# A minibinder against ribose-5-phosphate isomerase

A histidine sits on a helix near the C terminus of ribose-5-phosphate isomerase from Metamycoplasma hominis, offering a flat ring amid glutamate, lysine and asparagine side chains. This enzyme was the target for a helical minibinder of 66 residues.

The target sequence: MKTTVKITSDHAGYDAKINLAKRLENEGYNVELFGSKTNNNSDSYADAAIELVNEIHKDGNPDENKNVKYVAFCGSGIGIEMTLNKFKGIRAARVTNENESHLAKLHNNANVLCMGGRLLEGNEVEKIFHSWENTEFEGGRHLERIKKLSSIGEN

The starting binder: LEELNRLAKKYAPFVYFAQDKGGLSEAEVTEFWRLRRKLRDEPEELTPEEQATFRRLFAKVEAALQ

Structure prediction before any mutation:
Amino acid sequence: MKTTVKITSDHAGYDAKINLAKRLENEGYNVELFGSKTNNNSDSYADAAIELVNEIHKDGNPDENKNVKYVAFCGSGIGIEMTLNKFKGIRAARVTNENESHLAKLHNNANVLCMGGRLLEGNEVEKIFHSWENTEFEGGRHLERIKKLSSIGEN
Amino acid sequence: LEELNRLAKKYAPFVYFAQDKGGLSEAEVTEFWRLRRKLRDEPEELTPEEQATFRRLFAKVEAALQ
């Protein structure tokens, strides 16, 4: 069964979203796009984040649904990460390289990957995605830390 | 296929390290991820030739770790 990657962005992350989508489609993923339709409209990363949250809610528990992966871009990745993390059950991690991406999954079970579309080039984004997707949560002592997060959040 | 899964888990974290050391080309990295995805999603579709290719890629990653 093909893995589906759902990618959102505001305008500042639009080009990065499109570039990652093309790369992943060439690699055999199903890709679905959300958020901004252009790279030059002054839209809100918060609205882009909410679009993705709605998809996550439709798809069910992101920790159990191994067939869908969630990615978000804004200019720096920070604003969209902050917005996503206001929702219960979402552990969004903004990362800048493959090692941070590995640790985001390995130690923190991040279920949404966030990146800055103005900070990273397409090959860097692709490395970050593969590092995150191909790392398994280590569990163990990290379970207690993320359990506290599960009850925190507005939605 | 259990052995291939075990080897894929062992070497996947080092693919980009191996590439940086010149042990894997860009095409070989792409093929590594394609085969790992195929093993995960459609293991019964993985041909003997693809299994042999994957094992060669594991060996290249291992060599780069030396």

Every structure and every effect on binding described here was a computational prediction, and none was measured. A script chose the substitutions, always in the binder, and each variant was built on and compared with the best design so far. The starting design could not be placed on the target with confidence.

## Positions on the three helices

The first variant changed Trp33 to Gln in helix 2, where no contacts could yet be assigned. Its predicted grip on the target was weaker than that of the starting design, and it was discarded. It also lacked a reliable placement, so contacts could not explain the difference, although glutamine offers much less packing surface than tryptophan.

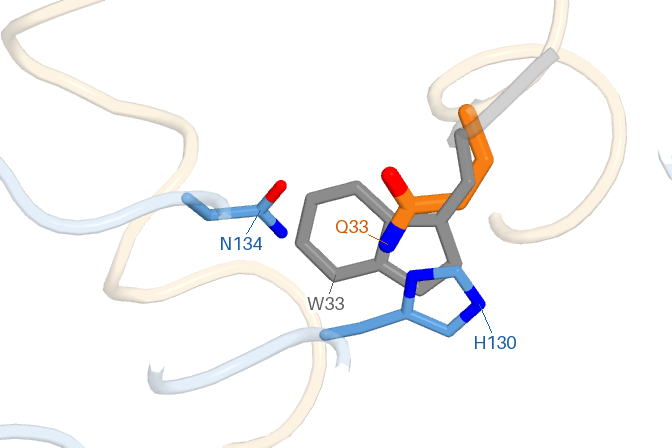
Trp33 to Gln near the target's His130 and Asn134, with the old side chain gray, the new one orange and target residues blue, as in all close-ups. Only one of the repeated predictions is pictured each time, with dashes for its possible hydrogen bonds; a bond that most other predictions lack is treated as absent in the text.

Next came Ala12 to Val in helix 1, again at a position without assignable contacts. This variant behaved as an improved binder in the prediction and became the best design so far. The complex now had a credible arrangement, with Val12 grazing the target's His102, Asn134 and Thr135. The slightly larger nonpolar side chain may have helped seat the helix, though such light contacts are only a partial explanation.

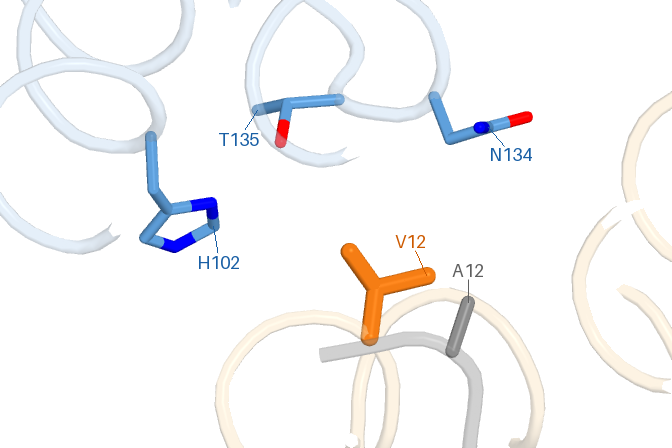
Ala12 to Val with the target's His102, Asn134 and Thr135.

Pro48 to Glu altered a helix 3 residue that had no lasting contact with the target. The resulting binder was predicted to be about as tight as the best design so far and was not kept. Glu48 also stayed clear of the target, which probably explains why the added charge mattered little.

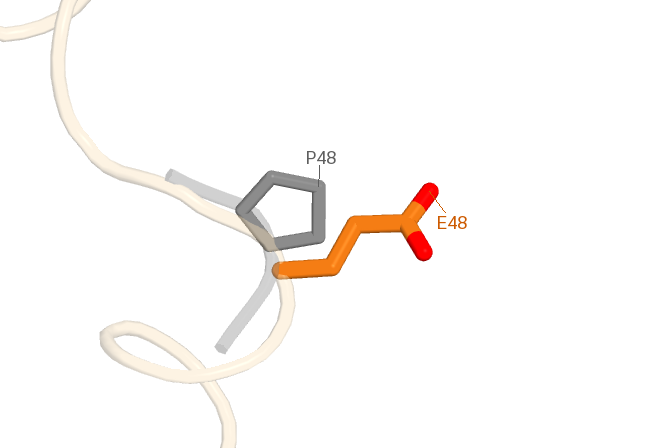
Pro48 to Glu, with no target residue close enough to draw.

## The aromatic side chains and their neighbors

One variant combined Pro13 to Ser, Tyr16 to Asn and Trp33 to Leu. Pro13 had rested on the target's His102, Tyr16 on its Glu98 and Lys127, and Trp33 on its His130 and Asn134. With these substitutions in place, predicted binding was far weaker, and they were dropped. The binder no longer had a dependable position. Losing so much ring surface was a plausible cause, but no single substitution could be blamed.

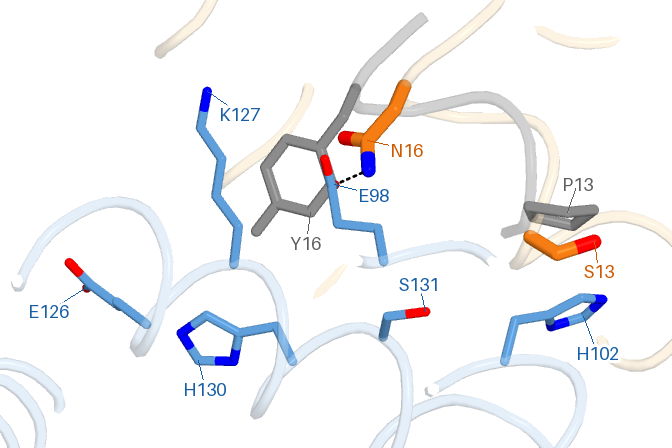
Tyr16 to Asn and Pro13 to Ser, with target residues including Glu98, His102 and Lys127.

Tyr16 to Phe was then tried with Thr53 to Ile and Glu62 to Arg. Of the old residues, only Tyr16 had steadily touched the target, at Glu98 and Lys127. Introducing the three decreased the predicted affinity, so the Val12 design stood. The placement became uncertain. Phenylalanine keeps the ring and loses only the hydroxyl, and that loss could not be separated from the changes in helix 3.

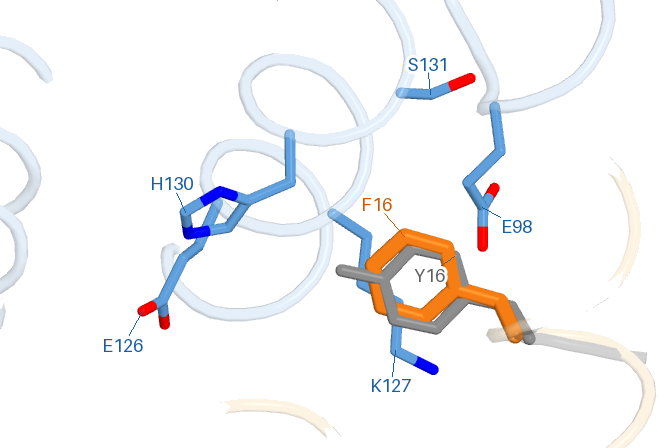
Tyr16 to Phe, with target residues including Glu98, Lys127 and His130.

Glu42 to Phe replaced a loop residue that had hydrogen-bonded to the backbone of the target's Met1. The modelled association was about as strong as in the best design so far, and the substitution was not adopted. Phe42 lay against Met1 instead, so nonpolar packing may have made up for the lost hydrogen bond.

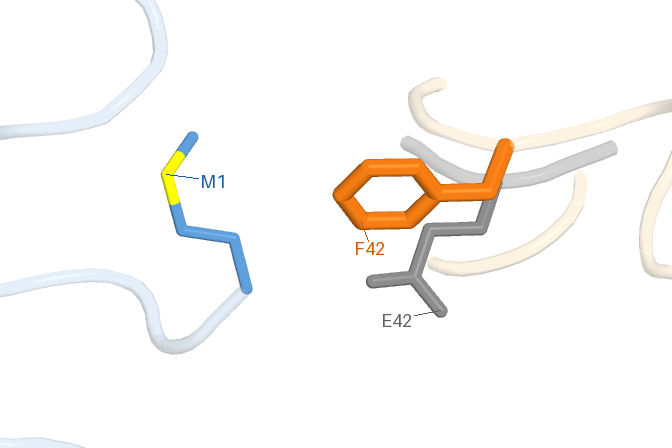
Glu42 to Phe beside the target's Met1.

The next variant carried Lys9 to Pro, Gln19 to Asn and Trp33 to Tyr. Lys9 had formed a salt bridge with the target's Glu136, Gln19 had brushed its Lys127, and Trp33 had covered its His130 and Asn134. The variant was predicted to be a severely compromised binder and was rejected. No trustworthy complex emerged. Proline removes the charge and can disrupt a helix, so the smaller ring at position 33 was not necessarily responsible.

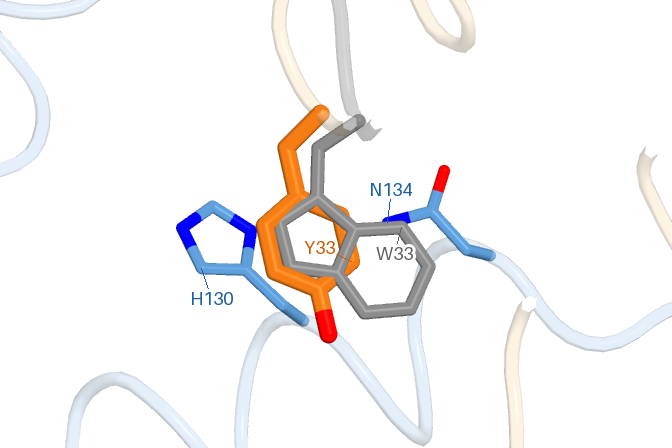
Trp33 to Tyr with the target's His130 and Asn134.

Tyr16 to Gln, made alone, replaced the ring lying against the target's Glu98 and Lys127. The result was a far looser binder by prediction, and tyrosine stayed. The variant could not be positioned reliably. Glutamine can still form hydrogen bonds, which suggests that this spot needed the ring's broad surface against the hydrocarbon portions of those charged side chains.

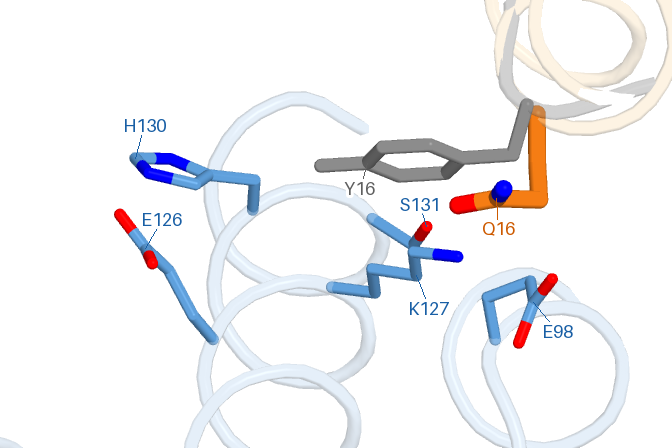
Tyr16 to Gln, laid onto the earlier design's pose, with target residues including Glu98 and Lys127.

Val12 to Pro changed the residue that lightly touched the target's His102, Asn134 and Thr135. With proline in place, computed binding was much weaker, and valine was retained. The arrangement of the two chains became unclear. Proline lacks a backbone amide hydrogen, and placing it directly before Pro13 probably distorted helix 1.

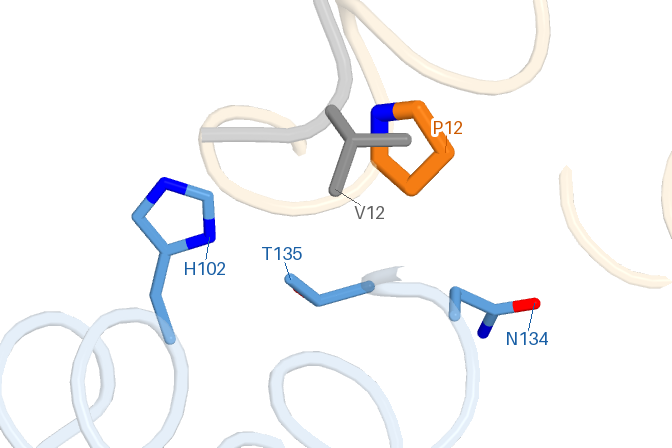
Val12 to Pro with the target's His102, Asn134 and Thr135.

Trp33 to Asn, also made alone, replaced the indole resting on the target's His130 and Asn134. It sharply decreased the predicted affinity and was discarded. No convincing placement remained. Together with the glutamine result, this suggested that a polar amide could not stand in for a large ring against the target's histidine.

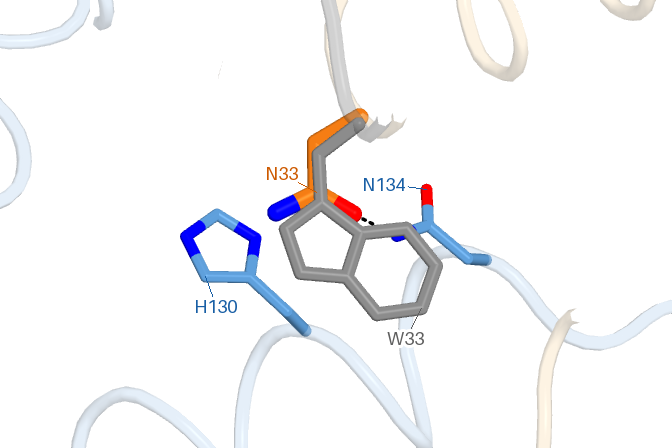
Trp33 to Asn with the target's His130 and Asn134.

Tyr16 to Phe returned, now with Arg36 to Glu and Asp41 to Thr. Tyr16 had met the target's Glu98 and Lys127, Arg36 had lain against its Asn134 and paired with its Glu136, and Asp41 had just reached its Thr3. The predicted interaction was far weaker than in the best design so far, which stayed unchanged. New contacts could not be assigned. Turning a salt bridge into a meeting of negative charges was a likely contributor, though it was not tested alone.

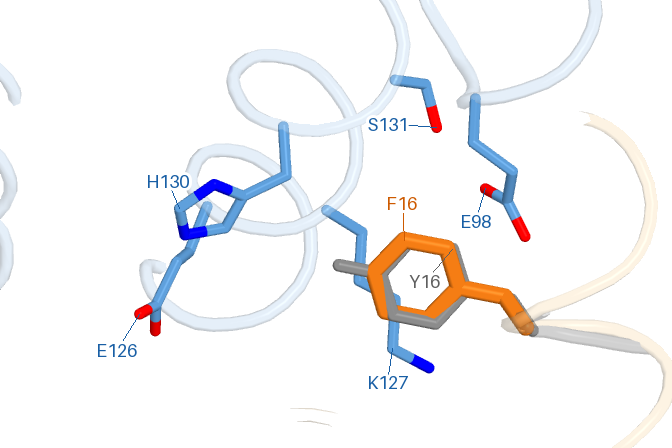
Tyr16 to Phe, laid onto the earlier design's pose, with target residues including Glu98, Lys127 and His130.

Lys9 to Asn, Val12 to Leu and Pro13 to Leu all fell in helix 1. The old residues had supplied, respectively, the salt bridge to the target's Glu136, light contact with its His102, Asn134 and Thr135, and packing on its His102. This variant behaved as a much poorer binder in the prediction and was set aside. Its position on the target was unresolved. The leucines may have crowded the interface, or the lost charge may have mattered.

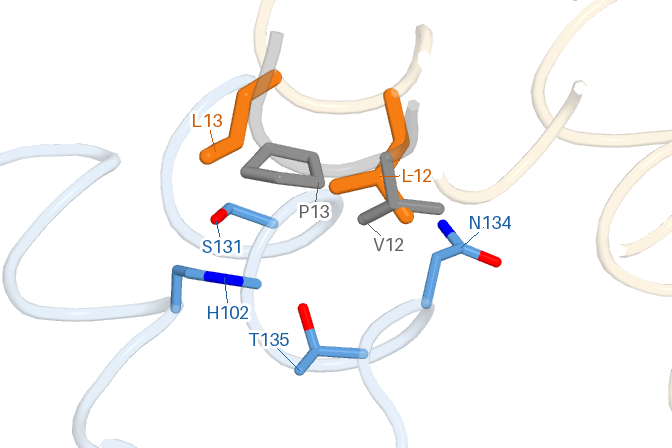
Val12 to Leu and Pro13 to Leu with the target's His102, Ser131, Asn134 and Thr135.

## The end of helix 2 and the target's N terminus

Phe14 to His, Asp41 to Glu and Val61 to Ile came together. Asp41 had only skimmed the target's Thr3, and the other two had no regular partner. The resulting binder was predicted to be tighter and became the best design so far, carrying all three forward.

Glu41 packed against the target's Lys2 and hydrogen-bonded to both the backbone and side chain of its Thr3, while His14 and Ile61 remained out of contact. The binder's Val12 settled onto Asn134, and its Arg37 bonded to the backbone of Glu27. Its Arg40 exchanged a hydrogen bond to the Glu133 backbone for one to Thr3, and its Glu42 let go of Met1. Glutamate's longer reach may have helped in this arrangement, but its share of the gain was not isolated.

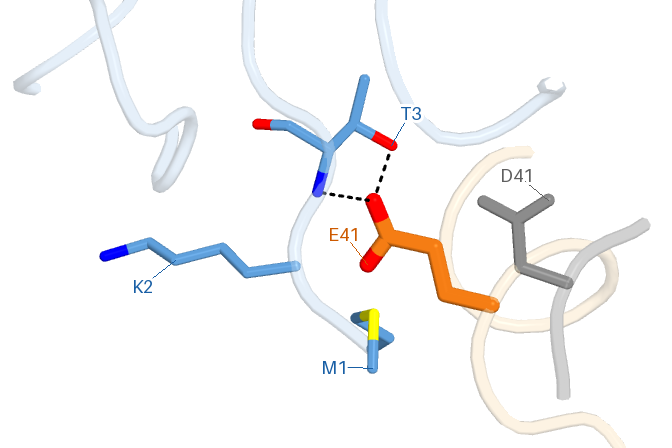
Asp41 to Glu with the target's Met1, Lys2 and Thr3.

The following variant made Lys9 to Arg, Gln19 to Arg and Glu41 to Gln. Lys9 and Gln19 had been in marginal contact with the target's Glu136 and Lys127, while Glu41 had held its Lys2 and Thr3. With these in place, predicted binding was far weaker, and none was kept. The complex lost its defined arrangement. Arg19 may have repelled Lys127, and a neutral amide at position 41 may have suited Thr3 less than a carboxylate did.

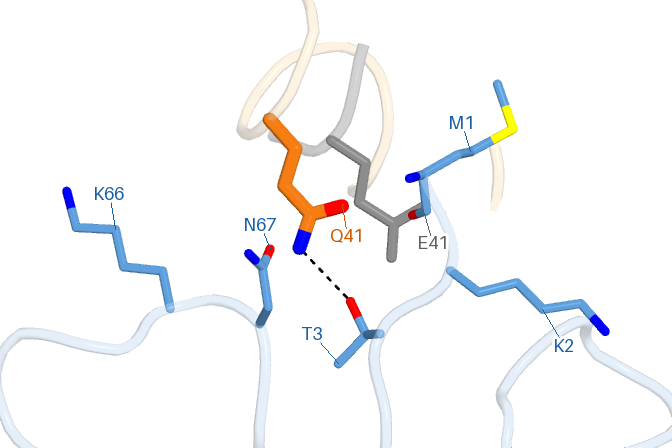
Glu41 to Gln, with target residues including Met1, Lys2 and Thr3.

Leu1 to Met and Arg40 to Leu were then combined with Glu41 to Asp. Leu1 had been away from the target. Arg40 had bonded to the target's Thr3 and formed a salt bridge with its Glu133, but had also sat near its positively charged Lys69. Glu41 had engaged Lys2 and Thr3. Introducing these substitutions greatly increased the predicted affinity, and the variant became the best design so far.

The binder shifted on the target. Asp41 nestled against the target's first three residues, kept the hydrogen bonds to Thr3 and added a backbone-to-backbone bond with the target's Met1. The binder's Trp33 and Arg34 now lay against Glu27, and its Arg37 bonded to Thr3. In exchange, its Pro13 left His102, and its Trp33 and Arg36 left Asn134. Neither Leu40 nor the binder's own Met1 made steady contact.

Aspartate had done little at position 41 earlier, so its new role apparently depended on the shift. Removing Arg40 may have eased repulsion from Lys69 and allowed that move, although this was not tested separately.

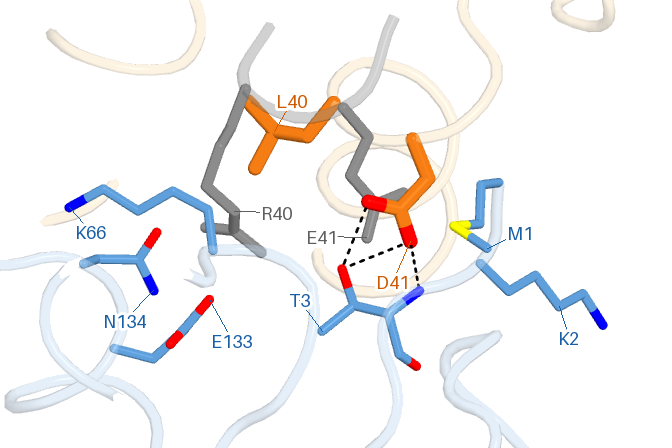
Glu41 to Asp and Arg40 to Leu, with target residues including Met1, Lys2, Thr3 and Glu133.

Met1 to Leu reversed the change at the binder's first residue, which had no persistent target contact. The modelled interaction was about as strong as before, and methionine stayed. Leucine was equally uninvolved, suggesting that the preceding gain came from positions 40 and 41.

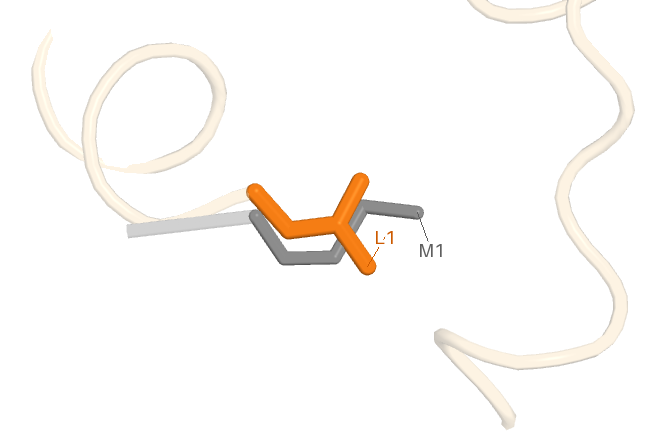
Met1 to Leu in the binder, with no target residue close enough to draw.

## Helix 1 beside the target's Lys127 and Asn134

Val12 to Ser, Tyr16 to Phe and Glu62 to Lys were tried together. Val12 had rested on the target's Asn134 and Tyr16 on its Lys127, while Glu62 had no steady partner. The variant behaved as a roughly equivalent binder in the prediction and was not carried forward.

Ser12 only grazed Asn134, but Phe16 spread across the target's Glu126, Lys127 and His130, and Lys62 stayed out of contact. The binder's Asp20 gained a salt bridge with Lys127, and its Trp33 regained Asn134. These gains may have offset the lighter contact at position 12. In this setting, the tyrosine hydroxyl appeared dispensable.

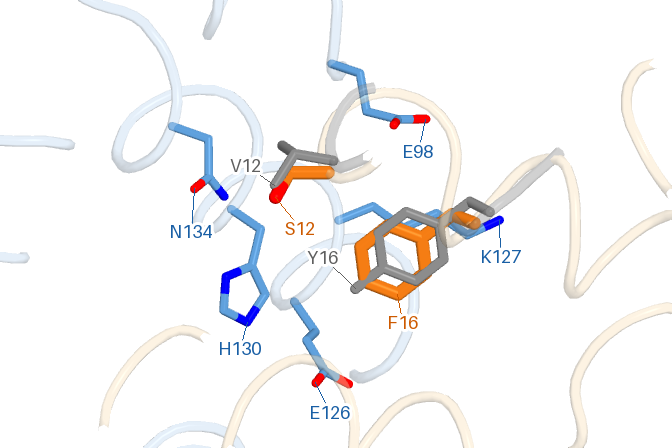
Tyr16 to Phe and Val12 to Ser, with target residues including Glu126, Lys127, His130 and Asn134.

Another variant joined Val12 to Glu, Tyr16 to Phe and Asp41 to Glu. The old residues had engaged the target's Asn134, its Lys127 and its first three residues, respectively. The resulting binder was predicted to be far looser and was rejected.

Glu12 still packed against Asn134, and the contacts of Phe16, Asp20 and Trp33 seen in the preceding variant recurred, which pointed suspicion at the glutamates. Glu41 kept its hydrogen bonds to Thr3 but lost the backbone bond to the target's Met1, and both it and the binder's Arg37 stopped packing on Thr3. The longer side chain may have fitted the shifted arrangement poorly, or a charge at position 12 may have been costly.

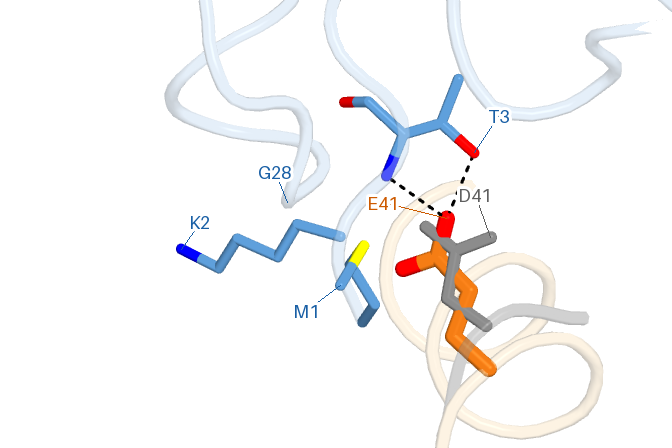
Asp41 to Glu with the target's Met1, Lys2, Thr3 and Gly28.

## What this target wants from a binder

The best design overall carried Leu1 to Met, Ala12 to Val, Phe14 to His, Arg40 to Leu and Val61 to Ile, with position 41 back at aspartate. It was predicted to bind far better than the starting design, through a confidently modelled interface.

Its sequence: MEELNRLAKKYVPHVYFAQDKGGLSEAEVTEFWRLRRKLLDEPEELTPEEQATFRRLFAKIEAALQ

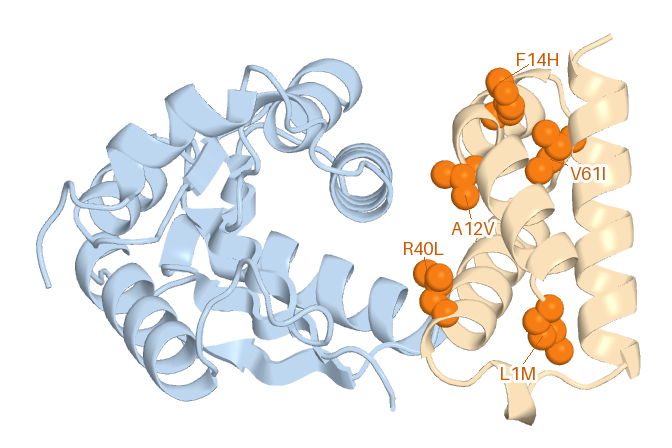
The final complex, with the target pale blue, the binder pale orange and side chains that differ from the start shown as orange spheres.

The predictions favored an interface carried mainly by the binder's helix 2. Position 33 called for a large aromatic side chain, with tryptophan lying against the target's Glu27 and His130. Position 41 favored an acid that hydrogen-bonded to the target's Thr3, preferably aspartate in the final arrangement. Between them, Arg37 bonded to the target's Thr3 and Tyr29 and formed a salt bridge with its Glu133, while Thr30 and Arg34 packed on its Asn26 and Glu27. These three binder residues were never varied, so their importance was inferred from contacts alone.

On helix 1, the predictions favored a compact residue such as valine at position 12, against the target's Asn134, and an aromatic ring at position 16, against its Lys127. Leucine at position 40 accompanied a large predicted gain despite giving up a salt bridge.

The clearest things to avoid were amide side chains at positions 16 and 33 and proline at position 12. Acids at positions 12 and 36, and arginine at position 19 near the target's Lys127, were also suspect, though each was tried only alongside other substitutions.